The target is a glycosyltransferase from Bacillota.

Target sequence: MIFVTVGTHEQQFNRLLEKIDILKEQGVITEEVIAQIGYSDYQPRTFKYEKLLSFIEMNNYAAEADLIITHGGPASIFLAYSHNKIPVVVPRQKKYDEHIDNHQLIFAKRLANENKIILVEEIDELKSLLSNKDNLHDKYKSKGESNKVAFVERFEKEISSLIKS

Starting minibinder sequence: MKEKIKKFRKNAKKFIIEFLFGEEEVDEDIEGFVKEFQKFYDKMAIEQLKKALKTLDGEEKEKAKEAIKELEEVVKEM

Predicted starting complex, target first:
């Protein structure tokens, strides 16, 4: 299952949602797709979607997913990491009227340079990327594993400190 | 409990900065990002504590309830 998120920002992010439909129709994506589409007007034809999801629902889908594709919001990136996954990030861009600035694009480029996310800046790159999913996991596996373990261990330790003497 | 939550959030912020940037550099482009991570971290803590309530008893259960209340107030403020 592939989990797709576009955030809850009011600007449209149809660029991603339309491409996912096309890739499903072409058979490039053969897995089930579940998407949080926010306020985007595009209505997917080939996959299940909801406008908004609760934090619990987001967590459950992220845990179940084999791949997470996100708009690049900070919460979505950490959500993937909290479930031991390196996300594919298609950042919202000002030039596509997807955001009022390039905050998410700039941050995504930083993280990609450190192999913490897989950046897809131009949507046409998504087809070749998803056709070779095994290469994605191999390239980022060792660095991503260390980052994921450190995050989870630290979080659990801090939670325990709140309820122990 | 308020002092424990303050320390929890301070440690979380420090970890978030270290995890994302490694060099503790925070500028205008990433300040909003750090704030969003803190809010996410607080919400994850609330959910983990709520799940723990199902199996906790005694003093630990009461501390979990108190921690949830304090964290929810903090998240509401953000």
């Amino acid at each position: 299952m592939i989990f797709v998120t576009v955030g809850t920002h009011e600007q449209q992010f149809n660029r991603l949602l339309e491409k996912i439909d096309i890739l499903k129709e072409q058979g490039v994506i053969t897995e089930e797709v579940i998407a949080q589409i926010g306020y985007s007007d595009y209505q997917p034809r080939t996959f299940k979607y909801e406008k908004l999801l609760s934090f619990i629902e987001m967590n459950n889908y992220a845990a179940e997913a084999d791949l997470i594709i996100t708009h690049g919001g900070p919460a979505s990136i950490f959500l993937a990491y909290s479930h031991n996954k390196i996300p594919v990030v298609v950042p919202r861009q000002k030039k596509y009227d997807e955001h009022i600035d390039n905050h998410q694009l700039i941050f995504a480029k930083r993280l990609a340079n450190e192999n913490k996310i897989i950046l897809v800046e131009e949507i046409d790159e998504l087809k070749s990327l998803l056709s070779n999913k095994d290469n994605l996991h191999d390239k980022y596996k060792s660095k991503g594993e260390s980052n994921k373990v450190a995050f989870v261990e630290r979080f659990e330790k801090e939670i325990s400190s709140l309820i122990k003497s | 409990m308020k002092e424990k939550i303050k320390k929890f959030r301070k440690n979380a912020k420090k970890f978030i900065i270290e995890f994302l940037f490694g060099e503790e550099e925070v500028d205008e482009d990433i300040e909003g990002f750090v704030k969003e991570f803190q809010k996410f971290y607080d919400k994850m803590a609330i959910e983990q504590l709520k799940k723990a309530l199902k199996t906790l008893d005694g003093e630990e259960k009461e501390k979990a309830k108190e921690a949830i209340k304090e964290l929810e107030e903090v998240v509401k403020e953000m």

All structures and changes in binding described here are computed predictions, not measurements.

The first mutant changes binder phenylalanine 37 to leucine and glutamate 47 to threonine, and predicted affinity is essentially unchanged. In helix 2, the smaller leucine keeps target Pro74 and trades Phe78 for Ala75, while position 47 still only grazes target Phe55. The starting design remains the incumbent.

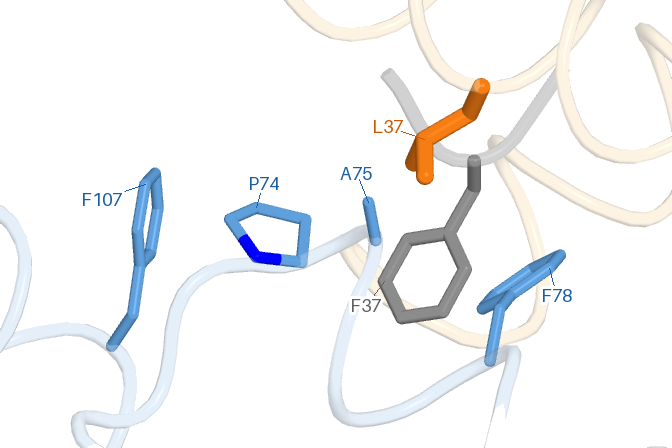
Phenylalanine 37 to leucine beside target Pro74, Ala75 and Phe78, with the old side chain gray, the new one orange and target residues blue. The close-ups each come from a single predicted structure, whose polar contacts are dashed; the text counts only contacts that most of the models share.

With glutamate 47 to tyrosine and lysine 63 to asparagine, the modelled interaction gets stronger. The tyrosine ring lies against target Phe55 and Asn59, a surface the glutamate hardly reached. In helix 3, Asn63 keeps the contact with target Ile163 and adds a hydrogen bond to its backbone. Either could explain the gain, and both carry forward in the new incumbent.

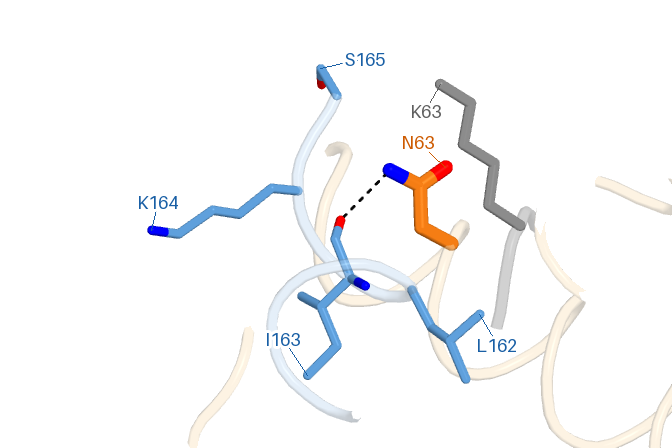
Lysine 63 to asparagine near target Ile163 and Lys164.

Combining phenylalanine 8 to tyrosine, glycine 22 to serine and phenylalanine 33 to glutamate leaves predicted affinity level. Tyr8, in helix 1, retains target Glu158 and Leu162 but loses Ile159, and loop position 22 stays at the fringe of target Arg110. Glu33 gives up the ring's packing against target Pro74 and Phe107, surprisingly without net cost. The incumbent stands.

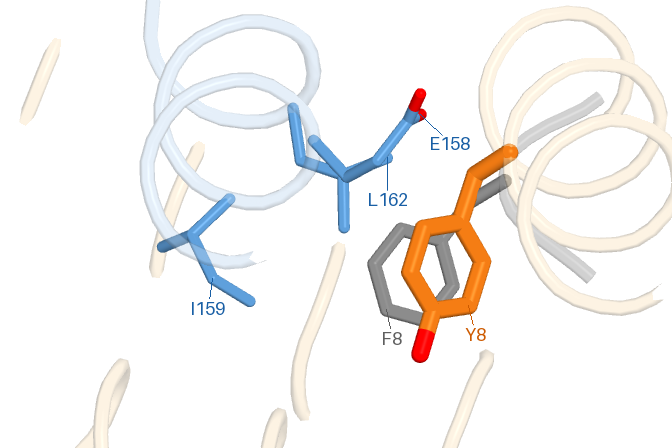
Phenylalanine 8 to tyrosine near target Glu158, Ile159 and Leu162.

Phenylalanine 8 to methionine with phenylalanine 33 to lysine is expected to bind about as well as the incumbent. Methionine covers the same target residues as tyrosine did, and Lys33 makes no lasting contact. Neither phenylalanine appears essential, and the mutant is set aside.

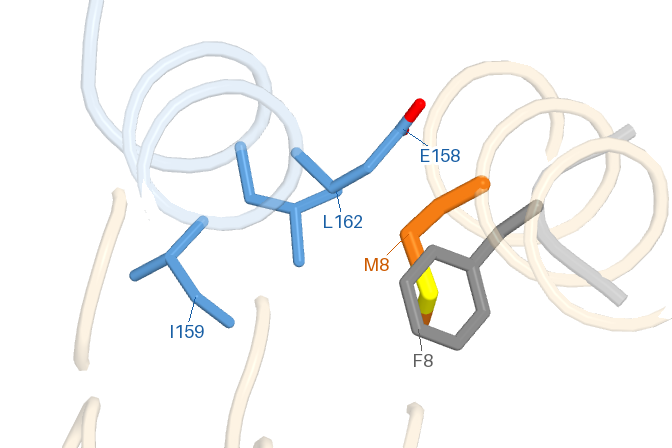
Phenylalanine 8 to methionine near target Glu158, Ile159 and Leu162.

The modelled interaction holds steady with leucine 20 to isoleucine and phenylalanine 40 to tyrosine. Ile20 keeps target Phe107 and adds Pro74, but loses a backbone hydrogen bond to Arg110. The more polar Tyr40 stays against target Phe55 and Ala75 while leaving Phe78 and Leu79. Neither mutation is retained.

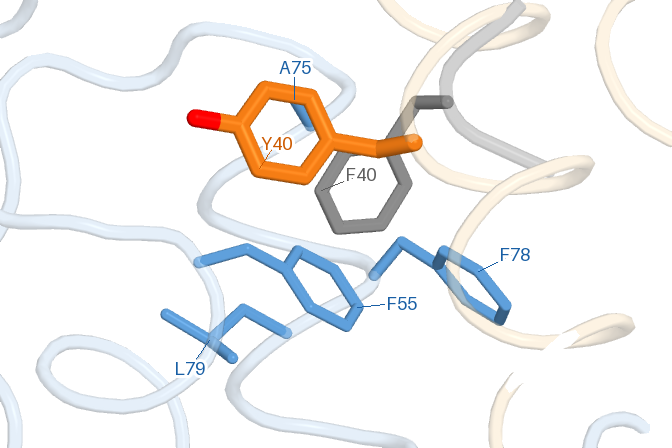
Phenylalanine 40 to tyrosine among target Phe55, Ala75, Phe78 and Leu79.

Predicted affinity increases with glutamate 24 to histidine, phenylalanine 33 to tyrosine and methionine 44 to glutamine. Loop position 24, previously unengaged, now rests on target Arg110, and Tyr33 keeps target Pro74 while exchanging Phe107 for His103. Gln44 preserves methionine's packing against target Phe55 and Phe155, and its amide adds hydrogen bonds to Asn59 and Ser82. Glutamine plausibly suits this partly aromatic, partly polar site, though its share of the gain is not isolated. This mutant becomes the incumbent.

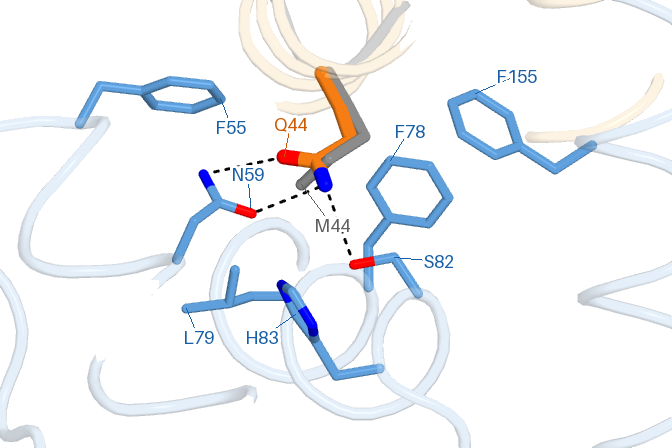
Methionine 44 to glutamine among target Phe55, Asn59, Ser82 and Phe155.

Changing phenylalanine 15 to tyrosine, tyrosine 41 to methionine and leucine 56 to isoleucine makes little difference to predicted affinity. Tyr15 keeps target Phe151 and Arg154 and gains a hydrogen bond to Glu158. Met41 adds target Phe151 to Phe78 and Phe155, and position 56 remains against target Ile163. Binder Phe19 meanwhile loses target Lys116, perhaps offsetting the additions. The incumbent is kept.

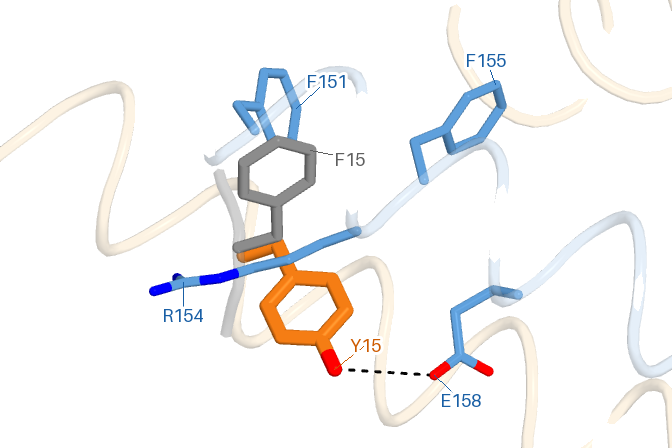
Phenylalanine 15 to tyrosine near target Phe151, Arg154 and Glu158.

A mutant carrying glutamate 18 to tyrosine, phenylalanine 37 to tryptophan and leucine 49 to tyrosine is expected to be a weaker binder. Position 18 forfeits its salt bridge to target Arg154. Trp37 leaves target Phe78 for Ile77, Phe107 and Phe151, while Tyr49 leaves target Ile159 and hydrogen-bonds to the Leu162 backbone. The binder shifts, suggesting that the larger rings do not fit the previous arrangement, and the mutant is dropped.

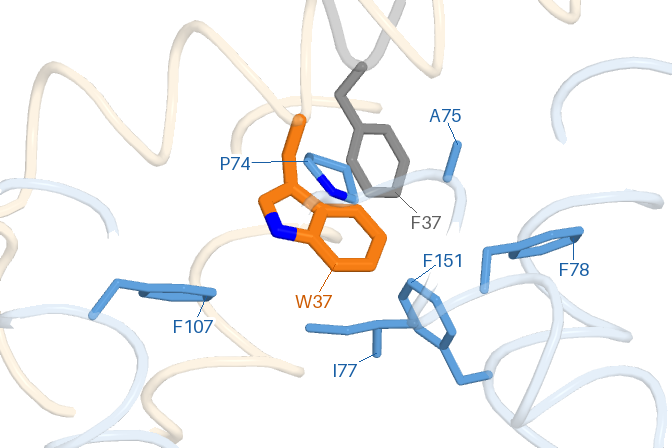
Phenylalanine 37 to tryptophan among target Pro74, Ile77, Phe78, Phe107 and Phe151.

Phenylalanine 19 to isoleucine, phenylalanine 21 to lysine and tyrosine 41 to methionine together weaken the modelled interaction. Phe19 lay against target Ile77, Tyr81, Lys116 and Phe151, whereas isoleucine reaches only Phe78 and Phe151. Lys21 abandons target Phe107 and Arg110, Met41 trades target Phe78 for Phe151, and the binder repositions. Since Met41 was tolerated earlier, the lost helix 1 rings are the likelier cause. The incumbent stays.

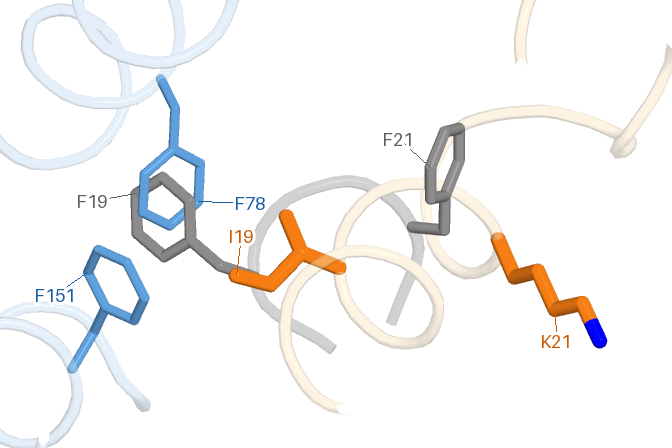
Phenylalanine 19 to isoleucine and phenylalanine 21 to lysine near target Phe78 and Phe151, with the old binder superimposed on the new pose.

For phenylalanine 15 to isoleucine, phenylalanine 19 to isoleucine and phenylalanine 40 to tyrosine, predicted affinity decreases. Ile15 preserves contact with target Phe151 and Arg154, but Ile19 again misses target Ile77 and Tyr81, and Tyr40 holds only target Ala75. A branched side chain may be too short to replace the ring at 19, although the other mutations could contribute. None is kept.

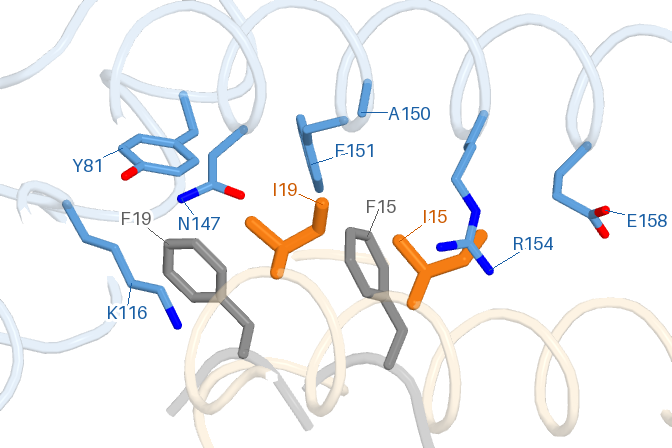
Phenylalanines 15 and 19 to isoleucine near target Tyr81, Lys116, Phe151 and Arg154.

The modelled interaction gets much weaker with asparagine 11 to leucine, glutamate 28 to asparagine and alanine 64 to leucine. Leu11 still touches target Glu158, now offering a nonpolar group to a carboxylate, and position 28 remains unengaged. Leu64 presses more closely on target Ile163 than alanine did, while binder Ala67 loses target Leu162. These modest changes do not explain so large a drop. The mutant is discarded.

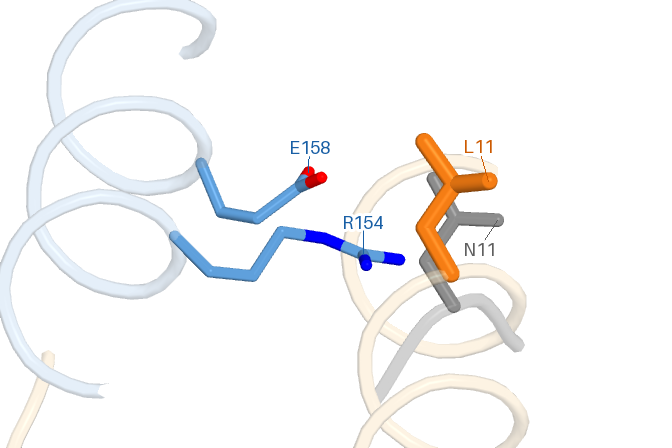
Asparagine 11 to leucine beside target Arg154 and Glu158.

Phenylalanine 8 to tyrosine, glutamate 18 to glutamine and phenylalanine 19 to glutamine give what is expected to be a far weaker binder. Tyr8 loses target Ile159, as it did earlier without net penalty. Neutral Gln18 cannot form the salt bridge to target Arg154, and polar Gln19 withdraws from the patch around target Tyr81 and Phe151. These adjacent losses probably account for the decline, and the incumbent remains.

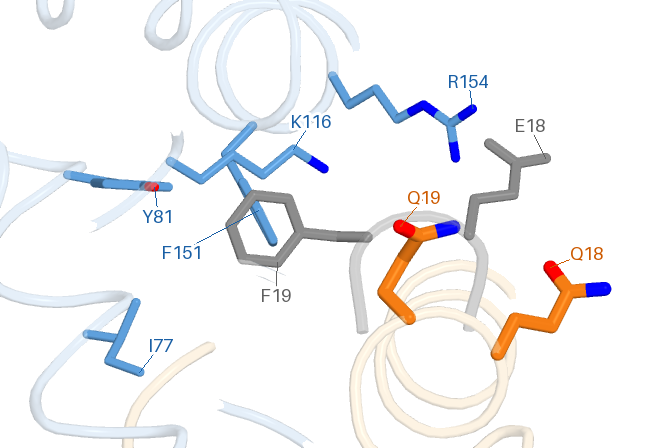
Phenylalanine 19 and glutamate 18 to glutamine near target Tyr81, Lys116, Phe151 and Arg154.

With tyrosine 33 to threonine and leucine 71 to phenylalanine, predicted affinity falls. Threonine no longer reaches target Pro74 or His103. Phe71 moves from the edge of target Leu162 into firm contact, while binder Ile5 and Ala67 lose that residue. Because earlier mutants tolerated losing the ring at 33, crowding by Phe71 is a plausible contributor. Both mutations are dropped.

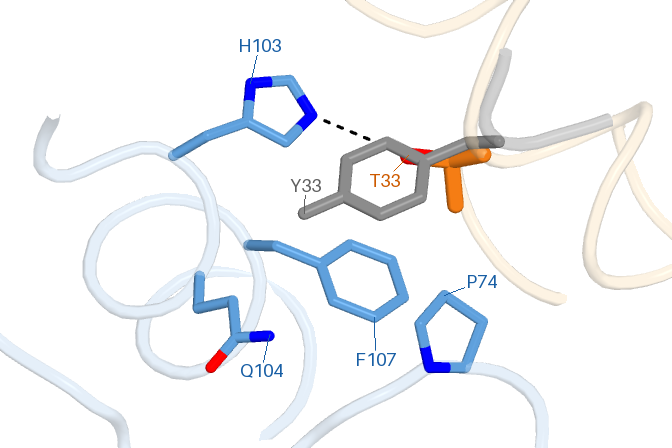
Tyrosine 33 to threonine near target Pro74, His103 and Phe107.

Glutamate 18 to glycine, phenylalanine 37 to methionine and alanine 45 to glutamate also lower predicted affinity. The salt bridge to target Arg154 disappears, and glycine may loosen helix 1. Met37 keeps target Pro74 and Phe78 and adds Ala75. Glu45 hydrogen-bonds to the backbone of target Ile159 but brings charge to a nonpolar patch that alanine only skirted, and binder Phe8 and Leu49 lose that isoleucine. The incumbent is unchanged.

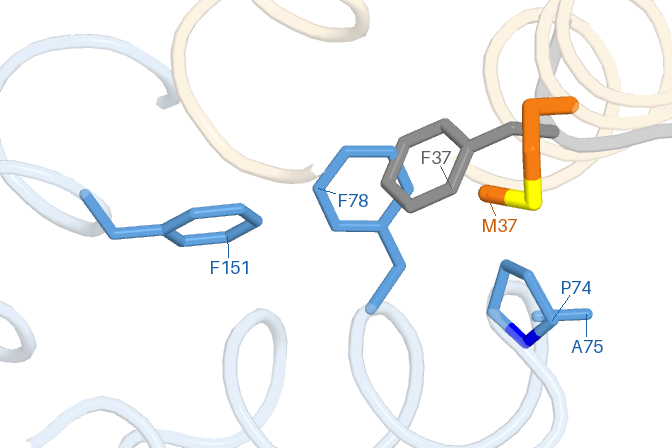
Phenylalanine 37 to methionine near target Pro74, Ala75 and Phe78.

The mutant with histidine 24 to glutamate, glutamine 44 to methionine and tyrosine 47 to lysine is expected to bind more weakly. Glu24 forms a salt bridge with target Arg110, but Met44 cannot make the hydrogen bonds to target Asn59 and Ser82, and Lys47 only brushes Asn59, where the ring had rested. The helix 2 losses apparently outweigh the new charge pair, and the mutant is set aside.

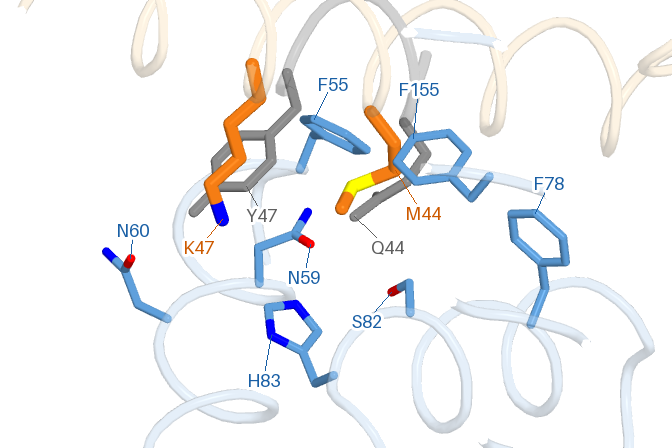
Glutamine 44 to methionine and tyrosine 47 to lysine near target Phe55, Asn59, Ser82 and His83.

Isoleucine 16 to alanine, isoleucine 30 to glutamate and alanine 52 to leucine strengthen the modelled interaction. None of these positions had a lasting target contact in the incumbent. Ala16 still has none, Leu52 just reaches target Ile159 and Ile163, and Glu30 forms a salt bridge with target Arg110. That charge pair is the most visible explanation, though it is not tested alone. All three pass into the new incumbent.

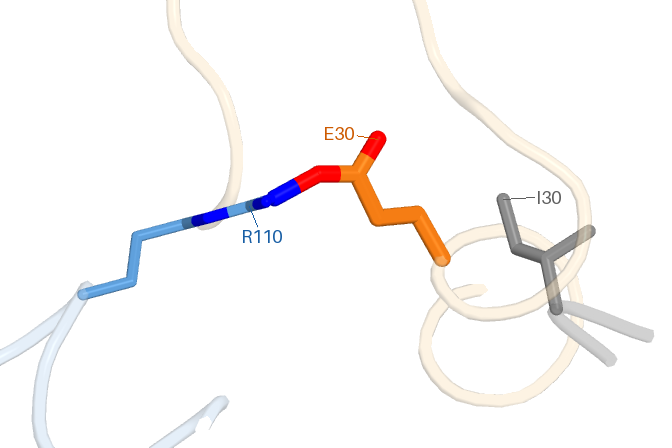
Isoleucine 30 to glutamate beside target Arg110.

Predicted affinity decreases with phenylalanine 19 to tyrosine, glutamine 48 to isoleucine and lysine 54 to proline. Tyr19 keeps target Tyr81 and Phe151 and adds a hydrogen bond to the Asn147 backbone, while Ile48 adds target Ile159 to Phe155. The contacts thus do not explain the loss. Position 54 is off the interface before and after, but proline may disrupt helix 2. The incumbent is retained.

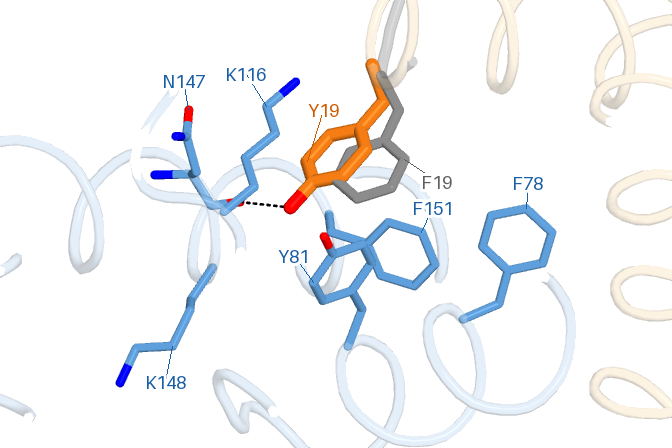
Phenylalanine 19 to tyrosine near target Tyr81, Lys116, Asn147 and Phe151.

The best design is this last incumbent, which carries Ala16, His24, Glu30, Tyr33, Gln44, Tyr47, Leu52 and Asn63. Its interface is confidently modelled, and it is expected to be a far stronger binder than the starting design.

Final sequence: MKEKIKKFRKNAKKFAIEFLFGEHEVDEDEEGYVKEFQKFYDKQAIYQLKKLLKTLDGEEKENAKEAIKELEEVVKEM

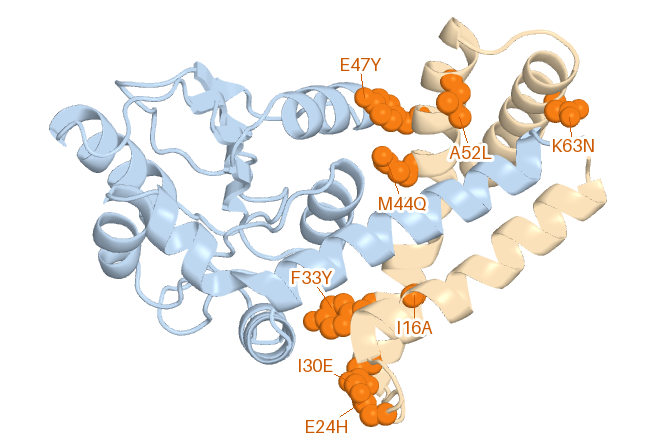
The final complex, with the target pale blue, the binder pale orange and side chains that differ from the start as orange spheres.

The predictions favor a nonpolar core with well-placed polar partners around it. Binder Phe15, Phe19, Leu20, Phe37, Phe40 and Tyr41 cover the target's aromatic surface of Phe55, Phe78, Tyr81, Phe107, Phe151 and Phe155, while binder Phe8, Leu49 and Leu56 meet target Ile159, Leu162 and Ile163. Around this core, the favored design places acids at 18 and 30 against target Arg154 and Arg110, glutamine at 44 and tyrosine at 47 near target Asn59, and asparagine at 63 against the target Ile163 backbone. Positions 8, 33 and 41 tolerate some variation.

Every mutant replacing binder Phe19 or Glu18 has lower predicted affinity, so both are best preserved, although neither is changed alone. The predictions also caution against extra bulk at 37, 49, 64 and 71, leucine at 11, and glycine or proline within the helices, each seen only alongside other mutations.